# Designing a minibinder for a nitroreductase family deazaflavin-dependent oxidoreductase

How can a small helical protein cover a greasy surface while also satisfying the polar groups around it? That is the problem posed by this site on a nitroreductase family deazaflavin-dependent oxidoreductase from Pseudomonadota, where leucines and aromatic rings lie beside serines and positively charged side chains.

Target sequence: MLLKLMLSPSGLALDRFLVKWIGHSLLNHLFARNAGFTARPALLLVTRGSKTGQPREVALPYFQLDGKLMIVGSRGGMPEDPYWAKNLRCNPDAAIYIQRKKRPVRARIAQGDERKTLWSQLEALVPTYGQYQAMTTREIPVVILEPA

Starting binder: DSELILALARYAVDDAIEAAKSGDLSAEEAKDFLNEFLDGFEFVAETGNKELFKQFSNLFHLIVKKFKKYFKGKVDDAIEEAEKRFREIVKKAN

In silico complex, binder last:
């Protein structure tokens, strides 16, 4: 299966190329197909490493709900937040690429009733998110990316 | 699945070429595109898929041809470096 090759350094580079320039992730398409849903559009997120201060890039599916752009730190239900979510907690100033254009953003984590409402909509779009939340005691972060 | 990879890569190349034609792609963006396309080409070379490798080679030559045309020499240094890297990838795959 091509999936193992896609997780290699060069495979991830191809995935980032596709996401940066056209907003499509090969990995996301393969995961969505295996789980029986349609792949979401993706962005390239650039954060600063919490330890190193160096730019870190990650390709992520994104969502537009209630006029807000957001990304989800599900990490397949693993017990710790993904590295990019930890980076954004340390430094909420970041950048994204959507179709070749770099856009500055400021991250905030949805909380309370806002998070509850958004999570319900996200579960409807990505059925496995409910399973991921059930696998962990951490509240999976819903990160809103606001124009900076 | 090689079909999906090729379809997405062709879309990216066609979009970048159209942006170059319309003036919506800067010289610096063109340089980034060349380098980042070749990052993905290294993956294709590692797969051992000869047909996909051939198709990505054809896409690279198309990018070079169109960028030379639309940038009128402004990205020729970046193209020269990309062509050198391309030849290294082809040599390593053989």
């Amino acid at each position: 299966m091509l999936l193992k090759l896609m997780l290699s350094p060069s495979g991830l580079a191809l995935d980032r190329f596709l996401v940066k320039w056209i907003g499509h992730s090969l990995l996301n398409h393969l995961f969505a197909r295996n789980a029986g849903f349609t792949a979401r559009p993706a962005l390239l997120l650039v954060t600063r490493g919490s330890k190193t201060g160096q730019p870190r890039e990650v390709a992520l599916p994104y969502f537009q709900l209630d006029g807000k752009l957001m990304i989800v730190g599900s990490r397949g239900g693993m017990p710790e937040d993904p590295y990019w979510a930890k980076n954004l907690r340390c430094n909420p100033d970041a950048a994204i690429y959507i179709q070749r254009k770099k856009r500055p953003v400021r991250a905030r984590i949805a909380q309370g009733d806002e998070r509850k409402t958004l999570w319900s909509q996200l579960e409807a779009l990505v059925p496995t998110y409910g399973q991921y939340q059930a696998m962990t005691t951490r509240e999976i972060p819903v990160v809103i990316l606001e124009p900076a | 699945d090689s079909e999906l990879i090729l379809a997405l890569a062709r879309y990216a190349v066609d979009d970048a070429i159209e942006a170059a034609k319309s003036g919506d792609l800067s010289a610096e963006e063109a340089k980034d595109f060349l380098n980042e396309f070749l990052d993905g080409f290294e993956f294709v070379a590692e797969t051992g898929n000869k047909e996909l490798f051939k198709q990505f080679s054809n896409l690279f030559h198309l990018i070079v041809k169109k960028f030379k045309k639309y940038f009128k020499g402004k990205v020729d240094d970046a193209i020269e470096e990309a062509e050198k890297r391309f030849r290294e990838i082809v040599k390593k795959a053989n």

All structures and binding effects here are model predictions, and experiments might show something different. Each candidate carries substitutions made in the template, the best design so far, and is compared with it. Target residues are always marked as such, and all others belong to the binder.

## L25Q, E36K and D39S

What happens when L25Q in a loop accompanies E36K and D39S in helix 2?

Result: Computed binding drops sharply, and the binder cannot be placed reliably. In the template, L25 rests against target W21, while E36 forms a salt bridge with target K20 and a hydrogen bond with target W21. D39 only grazes the site. Repulsion between lysines and a lost hydrophobic contact are both plausible causes.

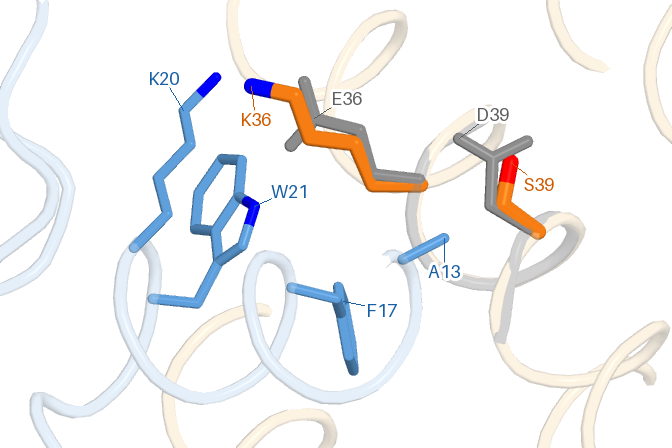
E36K and D39S are overlaid on the template pose near target K20 and W21, with old side chains gray, new ones orange and target residues blue. Each close-up shows one of several predicted models, with close polar atoms joined by dashes; the text goes by what most predictions agree on, which may be fewer bonds.

## D1S, R10K and E36D

How does the binder respond to D1S at its N-terminus, R10K in helix 1 and E36D in helix 2?

Result: Computed binding holds about steady, and the template stays. The shorter D36 keeps both polar links to target K20 and W21 and also meets target F17. Position 10 has no lasting contact either way. The salt bridge from D1 to target R33 disappears, as does a backbone hydrogen bond between D24 and target R100, with no evident net cost.

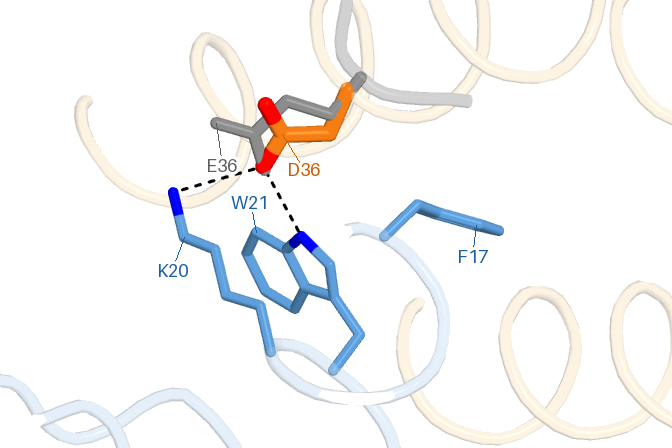
E36D is shown beside target F17, K20 and W21.

## L8V

What does shortening a hydrophobic side chain in helix 1, through L8V, do?

Result: It lowers computed binding. Leucine spans target L18, I22 and H24, whereas valine reaches only target L18. The position appears to need the longer side chain to cover this patch.

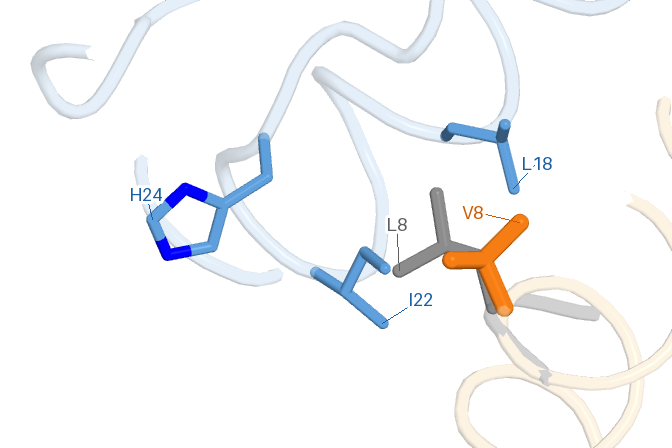
L8V appears with target L18, I22 and H24.

## Y11R

What follows when Y11R trades an aromatic ring in helix 1 for a positive charge?

Result: Computed binding goes up, and this candidate becomes the template. Arginine lies against target I22 as tyrosine does, presumably using its hydrocarbon stem. Elsewhere, E29 replaces D15 as the salt-bridge partner of target R100, and T47 meets target L5. The gain may come from these adjustments, since the local contact alone does not explain it.

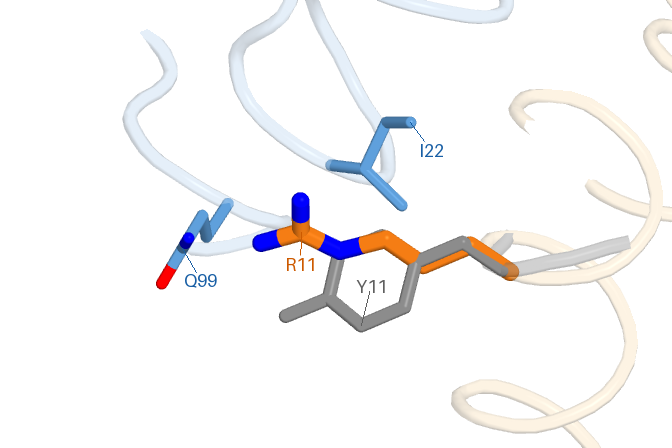
Y11R is drawn with target I22 and Q99.

## L8V, E36D and F43N

How does L8V fare together with E36D and F43N in helix 2?

Result: Computed binding falls steeply, leaving no dependable pose. The template's F43 sits among target L2, L5, M6, S10, G11 and L14, a largely nonpolar pocket that a small amide would probably fill poorly. L8V is already unfavorable alone, however, so F43N cannot be assigned the whole loss.

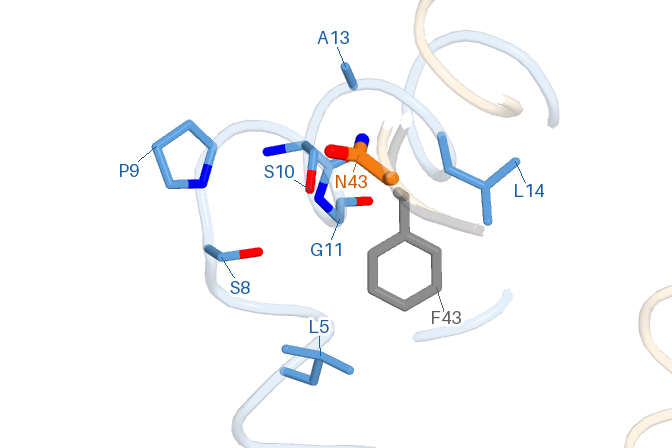
F43N is overlaid on the template pose near target L5, S10, G11 and L14.

## F33W

Does enlarging a ring in helix 2 with F33W change anything?

Result: Computed binding barely moves, so F33 stays. Either ring lies against target F17 and W21, and the contact between T47 and target L5 lapses. Tryptophan seems to fit but finds no additional partner.

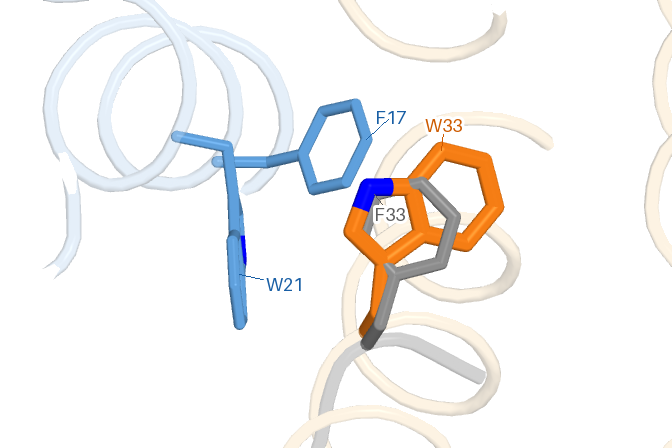
F33W is shown with target F17 and W21.

## F43W

What does the same enlargement do farther along helix 2, as F43W?

Result: Here computed binding goes down. Tryptophan keeps all of phenylalanine's neighbors and even adds a hydrogen bond to the backbone of target L5, so the contacts do not explain the decline. The bulkier ring may fit less comfortably, and an extra hydrogen bond need not compensate.

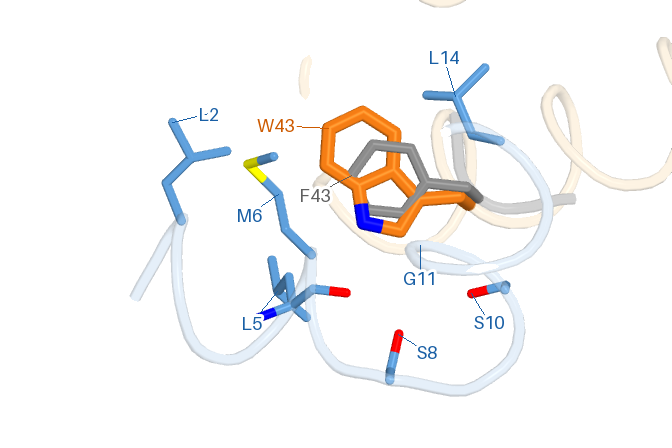
F43W appears among target L2, L5, M6, S10, G11 and L14.

## E29K

What is the effect of E29K, a charge reversal early in helix 2?

Result: Computed binding declines. E29 pairs with target R100, while lysine merely brushes target W21 and R100. D24 also loses its backbone hydrogen bond with that arginine, and T47 leaves target L5. Replacing an attraction with like charges probably loosens this edge of the interface.

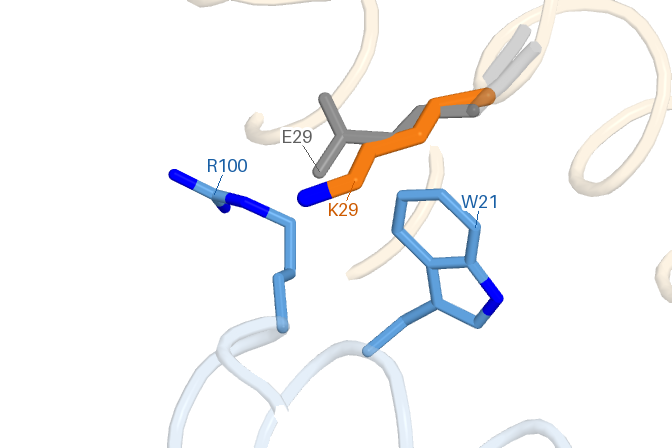
E29K is drawn beside target W21 and R100.

## D1A, L8M and F33D

How do the N-terminal D1A, L8M in helix 1 and F33D in helix 2 act together?

Result: There is a large fall in computed binding, and no trustworthy pose emerges. In the template, D1 pairs with target R33, L8 covers target L18 and I22, and F33 meets target F17 and W21. Burying a carboxylate against those aromatic rings is a likely penalty, although the three substitutions are not separated.

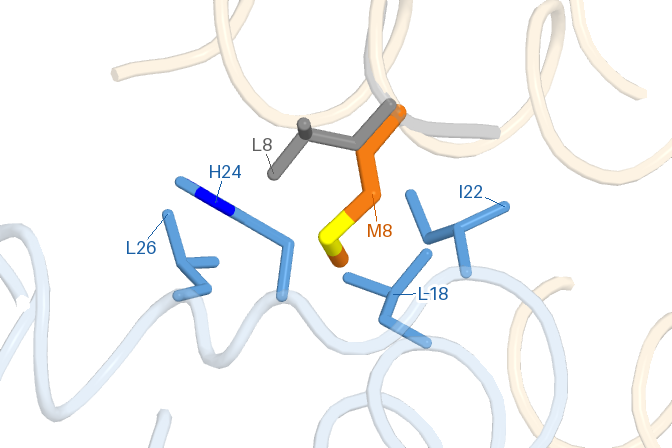
L8M is overlaid on the template pose near target L18, I22, H24 and L26.

## F37Y

What comes of adding a hydroxyl to a ring in helix 2 through F37Y?

Result: Computed binding is essentially unchanged, and the template keeps F37. Tyrosine preserves the contact with target F17, though T47 parts from target L5. The shared ring probably does the work, with the hydroxyl simply tolerated.

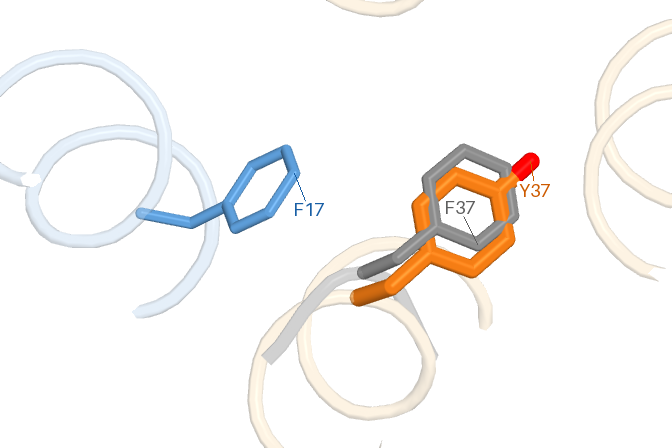
F37Y is shown next to target F17.

## L8P, A9Q and D24S

What happens with L8P and A9Q in helix 1, plus D24S in the following loop?

Result: Computed binding goes far down, and the binder adopts a different pose. Position 8 leaves target L18 and I22 for target F31 and A32, and Q9 also meets target F31. S24 retains neither of D24's links to target R100. Proline may distort the helix, but the bulkier Q9 and the missing acid could also contribute.

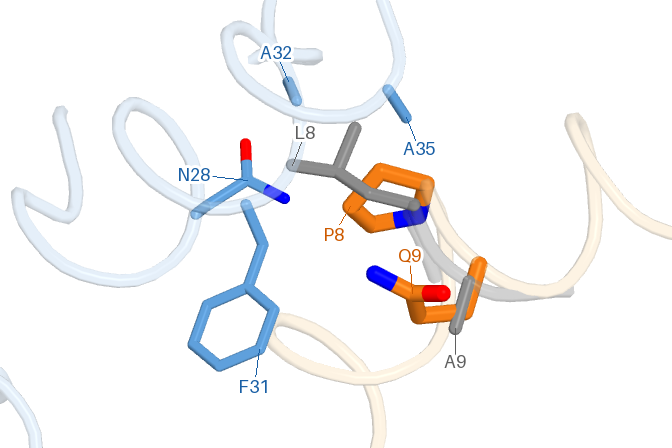
L8P and A9Q appear near target F31 and A32, with the template binder overlaid on the candidate's pose.

## D32E

Does lengthening an acid in helix 2, by D32E, matter?

Result: Computed binding stays about level, and the substitution is not kept. Aspartate only skims target K20 and W21, while glutamate forms a salt bridge with target K20. That lysine already pairs with E36, so a second acid may add little. T47 again loses target L5.

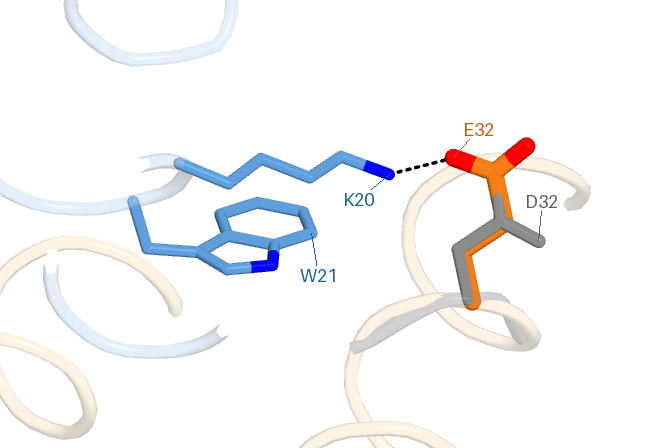
D32E is drawn with target K20 and W21.

## L25F, E36D and D39N

How does L25F in the loop combine with E36D and D39N in helix 2?

Result: Computed binding rises, and all three substitutions join Y11R in the template. F25 keeps leucine's contact with target W21 and adds target R100, whose flat, charged group can interact favorably with a ring. D36 retains its links to target K20 and W21 and gains target F17. N39, like D39, scarcely reaches target S10 and A13. The new ring is a plausible contributor, but the credit belongs to the set.

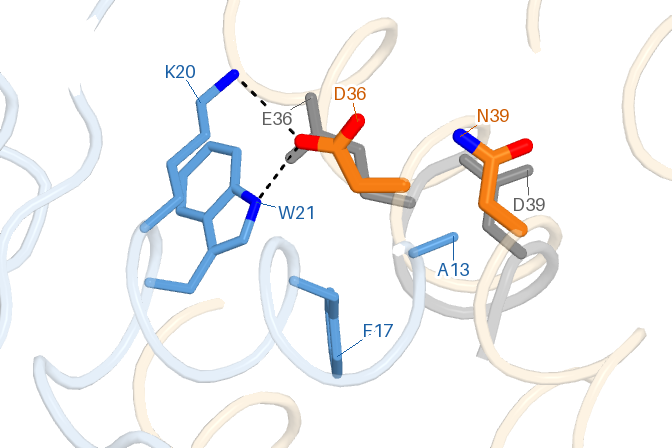
E36D and D39N are shown with target A13, F17, K20 and W21.

## L8Y, F25L and E42S

What if F25L restores the loop's leucine, alongside L8Y in helix 1 and E42S in helix 2?

Result: The combination reduces computed binding. L25 keeps target W21 but loses target R100, and E29's salt bridge to that arginine also goes. Y8 holds target L18 and I22 while exchanging target H24 for target L26, and S42 gives up a faint contact with target S10. Weaker engagement of the arginine could be responsible, as could tyrosine's bulk.

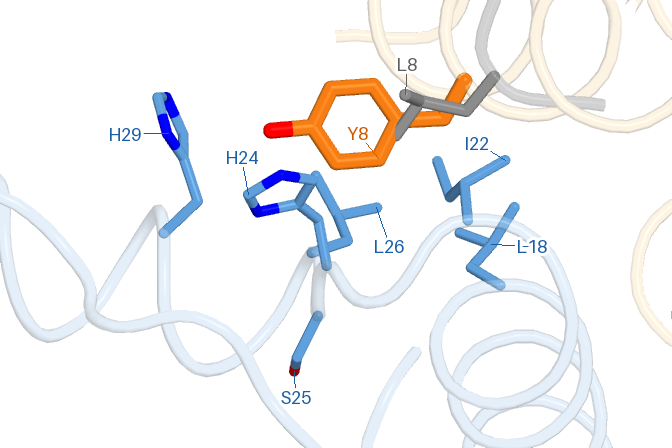
L8Y appears with target L18, I22, H24 and L26.

## F25N

What does a small polar side chain do in the loop, with F25N alone?

Result: Computed binding goes down. Phenylalanine lies against both target W21 and R100, whereas asparagine makes only glancing contact with the arginine. This suggests that a broad nonpolar surface matters here, though it does not measure phenylalanine against leucine.

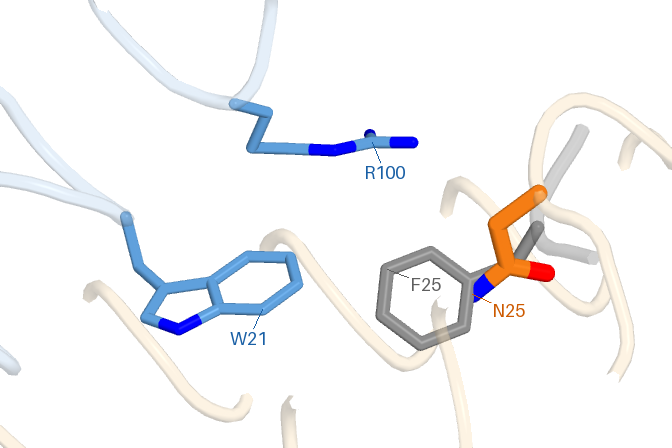
F25N is drawn next to target W21 and R100.

## D1E, F43Y and F56L

What follows from D1E at the N-terminus, F43Y in helix 2 and F56L in helix 3?

Result: Computed binding drops by a wide margin. Y43 still meets target L5, S10 and G11 but loses target M6 and L14, perhaps because its hydroxyl is costly to bury. Position 1 remains marginal, and L56 loses a slight contact with target L14. F56L might also disturb the binder's own packing, so the cause remains uncertain.

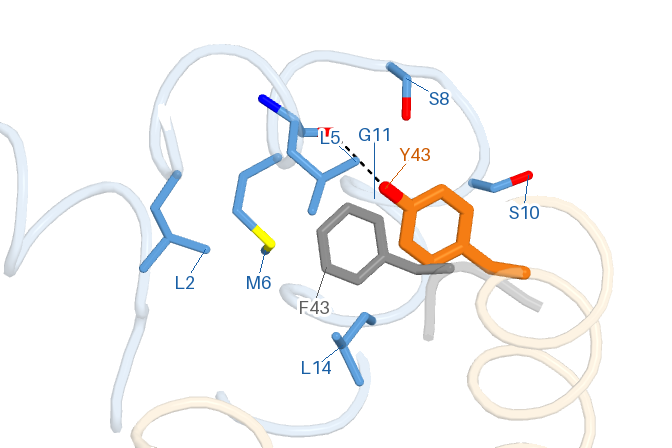
F43Y is shown among target L5, M6, S10, G11 and L14.

## F37V

How does the binder fare when F37V replaces a ring in helix 2 with a small branched side chain?

Result: Computed binding plunges. Valine still touches target F17, so the identity of the partner does not explain the loss. Since tyrosine is tolerated here, a large ring may be needed to cover target F17 or to support the binder's fold.

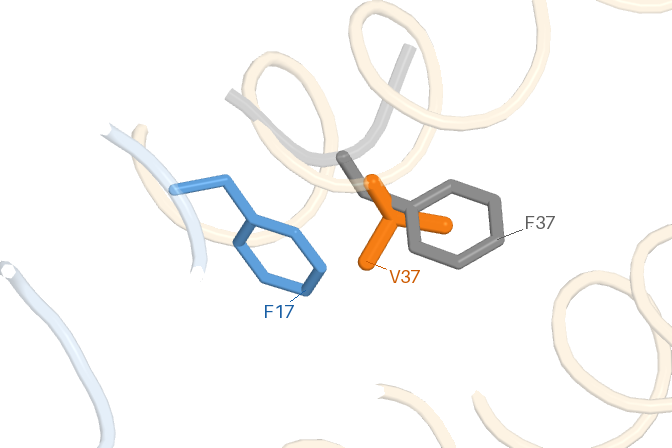
F37V appears beside target F17.

## The final design

The best design is the candidate that adds L25F, E36D and D39N to Y11R. Its computed binding is far above that of the starting binder, and its interface is predicted with confidence.

Final sequence: DSELILALARRAVDDAIEAAKSGDFSAEEAKDFLNDFLNGFEFVAETGNKELFKQFSNLFHLIVKKFKKYFKGKVDDAIEEAEKRFREIVKKAN

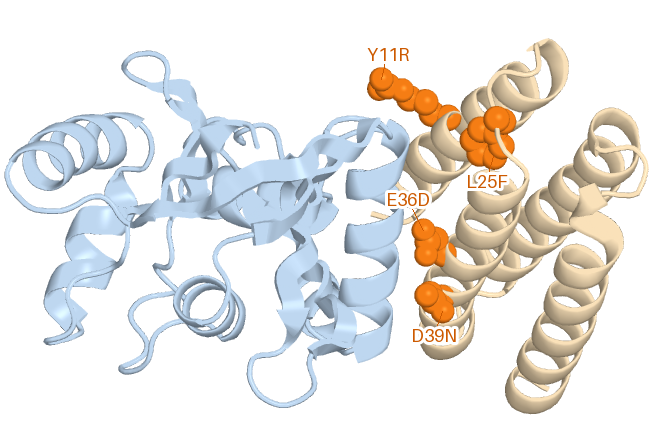
The whole final complex shows the target in pale blue and the binder in pale orange, with side chains that differ from the start as orange spheres.

## What this target wants from a binder

The predictions favor a hydrophobic face with well-matched side chains. Leucine at position 8 spans target L18, I22 and H24. Aromatic rings at 33 and 37 meet target F17, with the former also reaching target W21, and each tolerates a somewhat larger aromatic. Position 43 prefers phenylalanine to tryptophan in the pocket around target L5, M6 and L14.

At the charged edge, the favored design places acids at 24 and 29 beside target R100, phenylalanine at 25 against target W21 and R100, and an acid at 36 beside target K20. Arginine is preferred to tyrosine at 11, where it touches target I22 and, in the final complex, hydrogen-bonds to target H24.

The predictions argue against valine at 8 or 37, asparagine at 25 and lysine at 29. With less certainty, because they occur only in combinations, they also discourage proline at 8, lysine at 36, aspartate at 33, and asparagine or tyrosine at 43.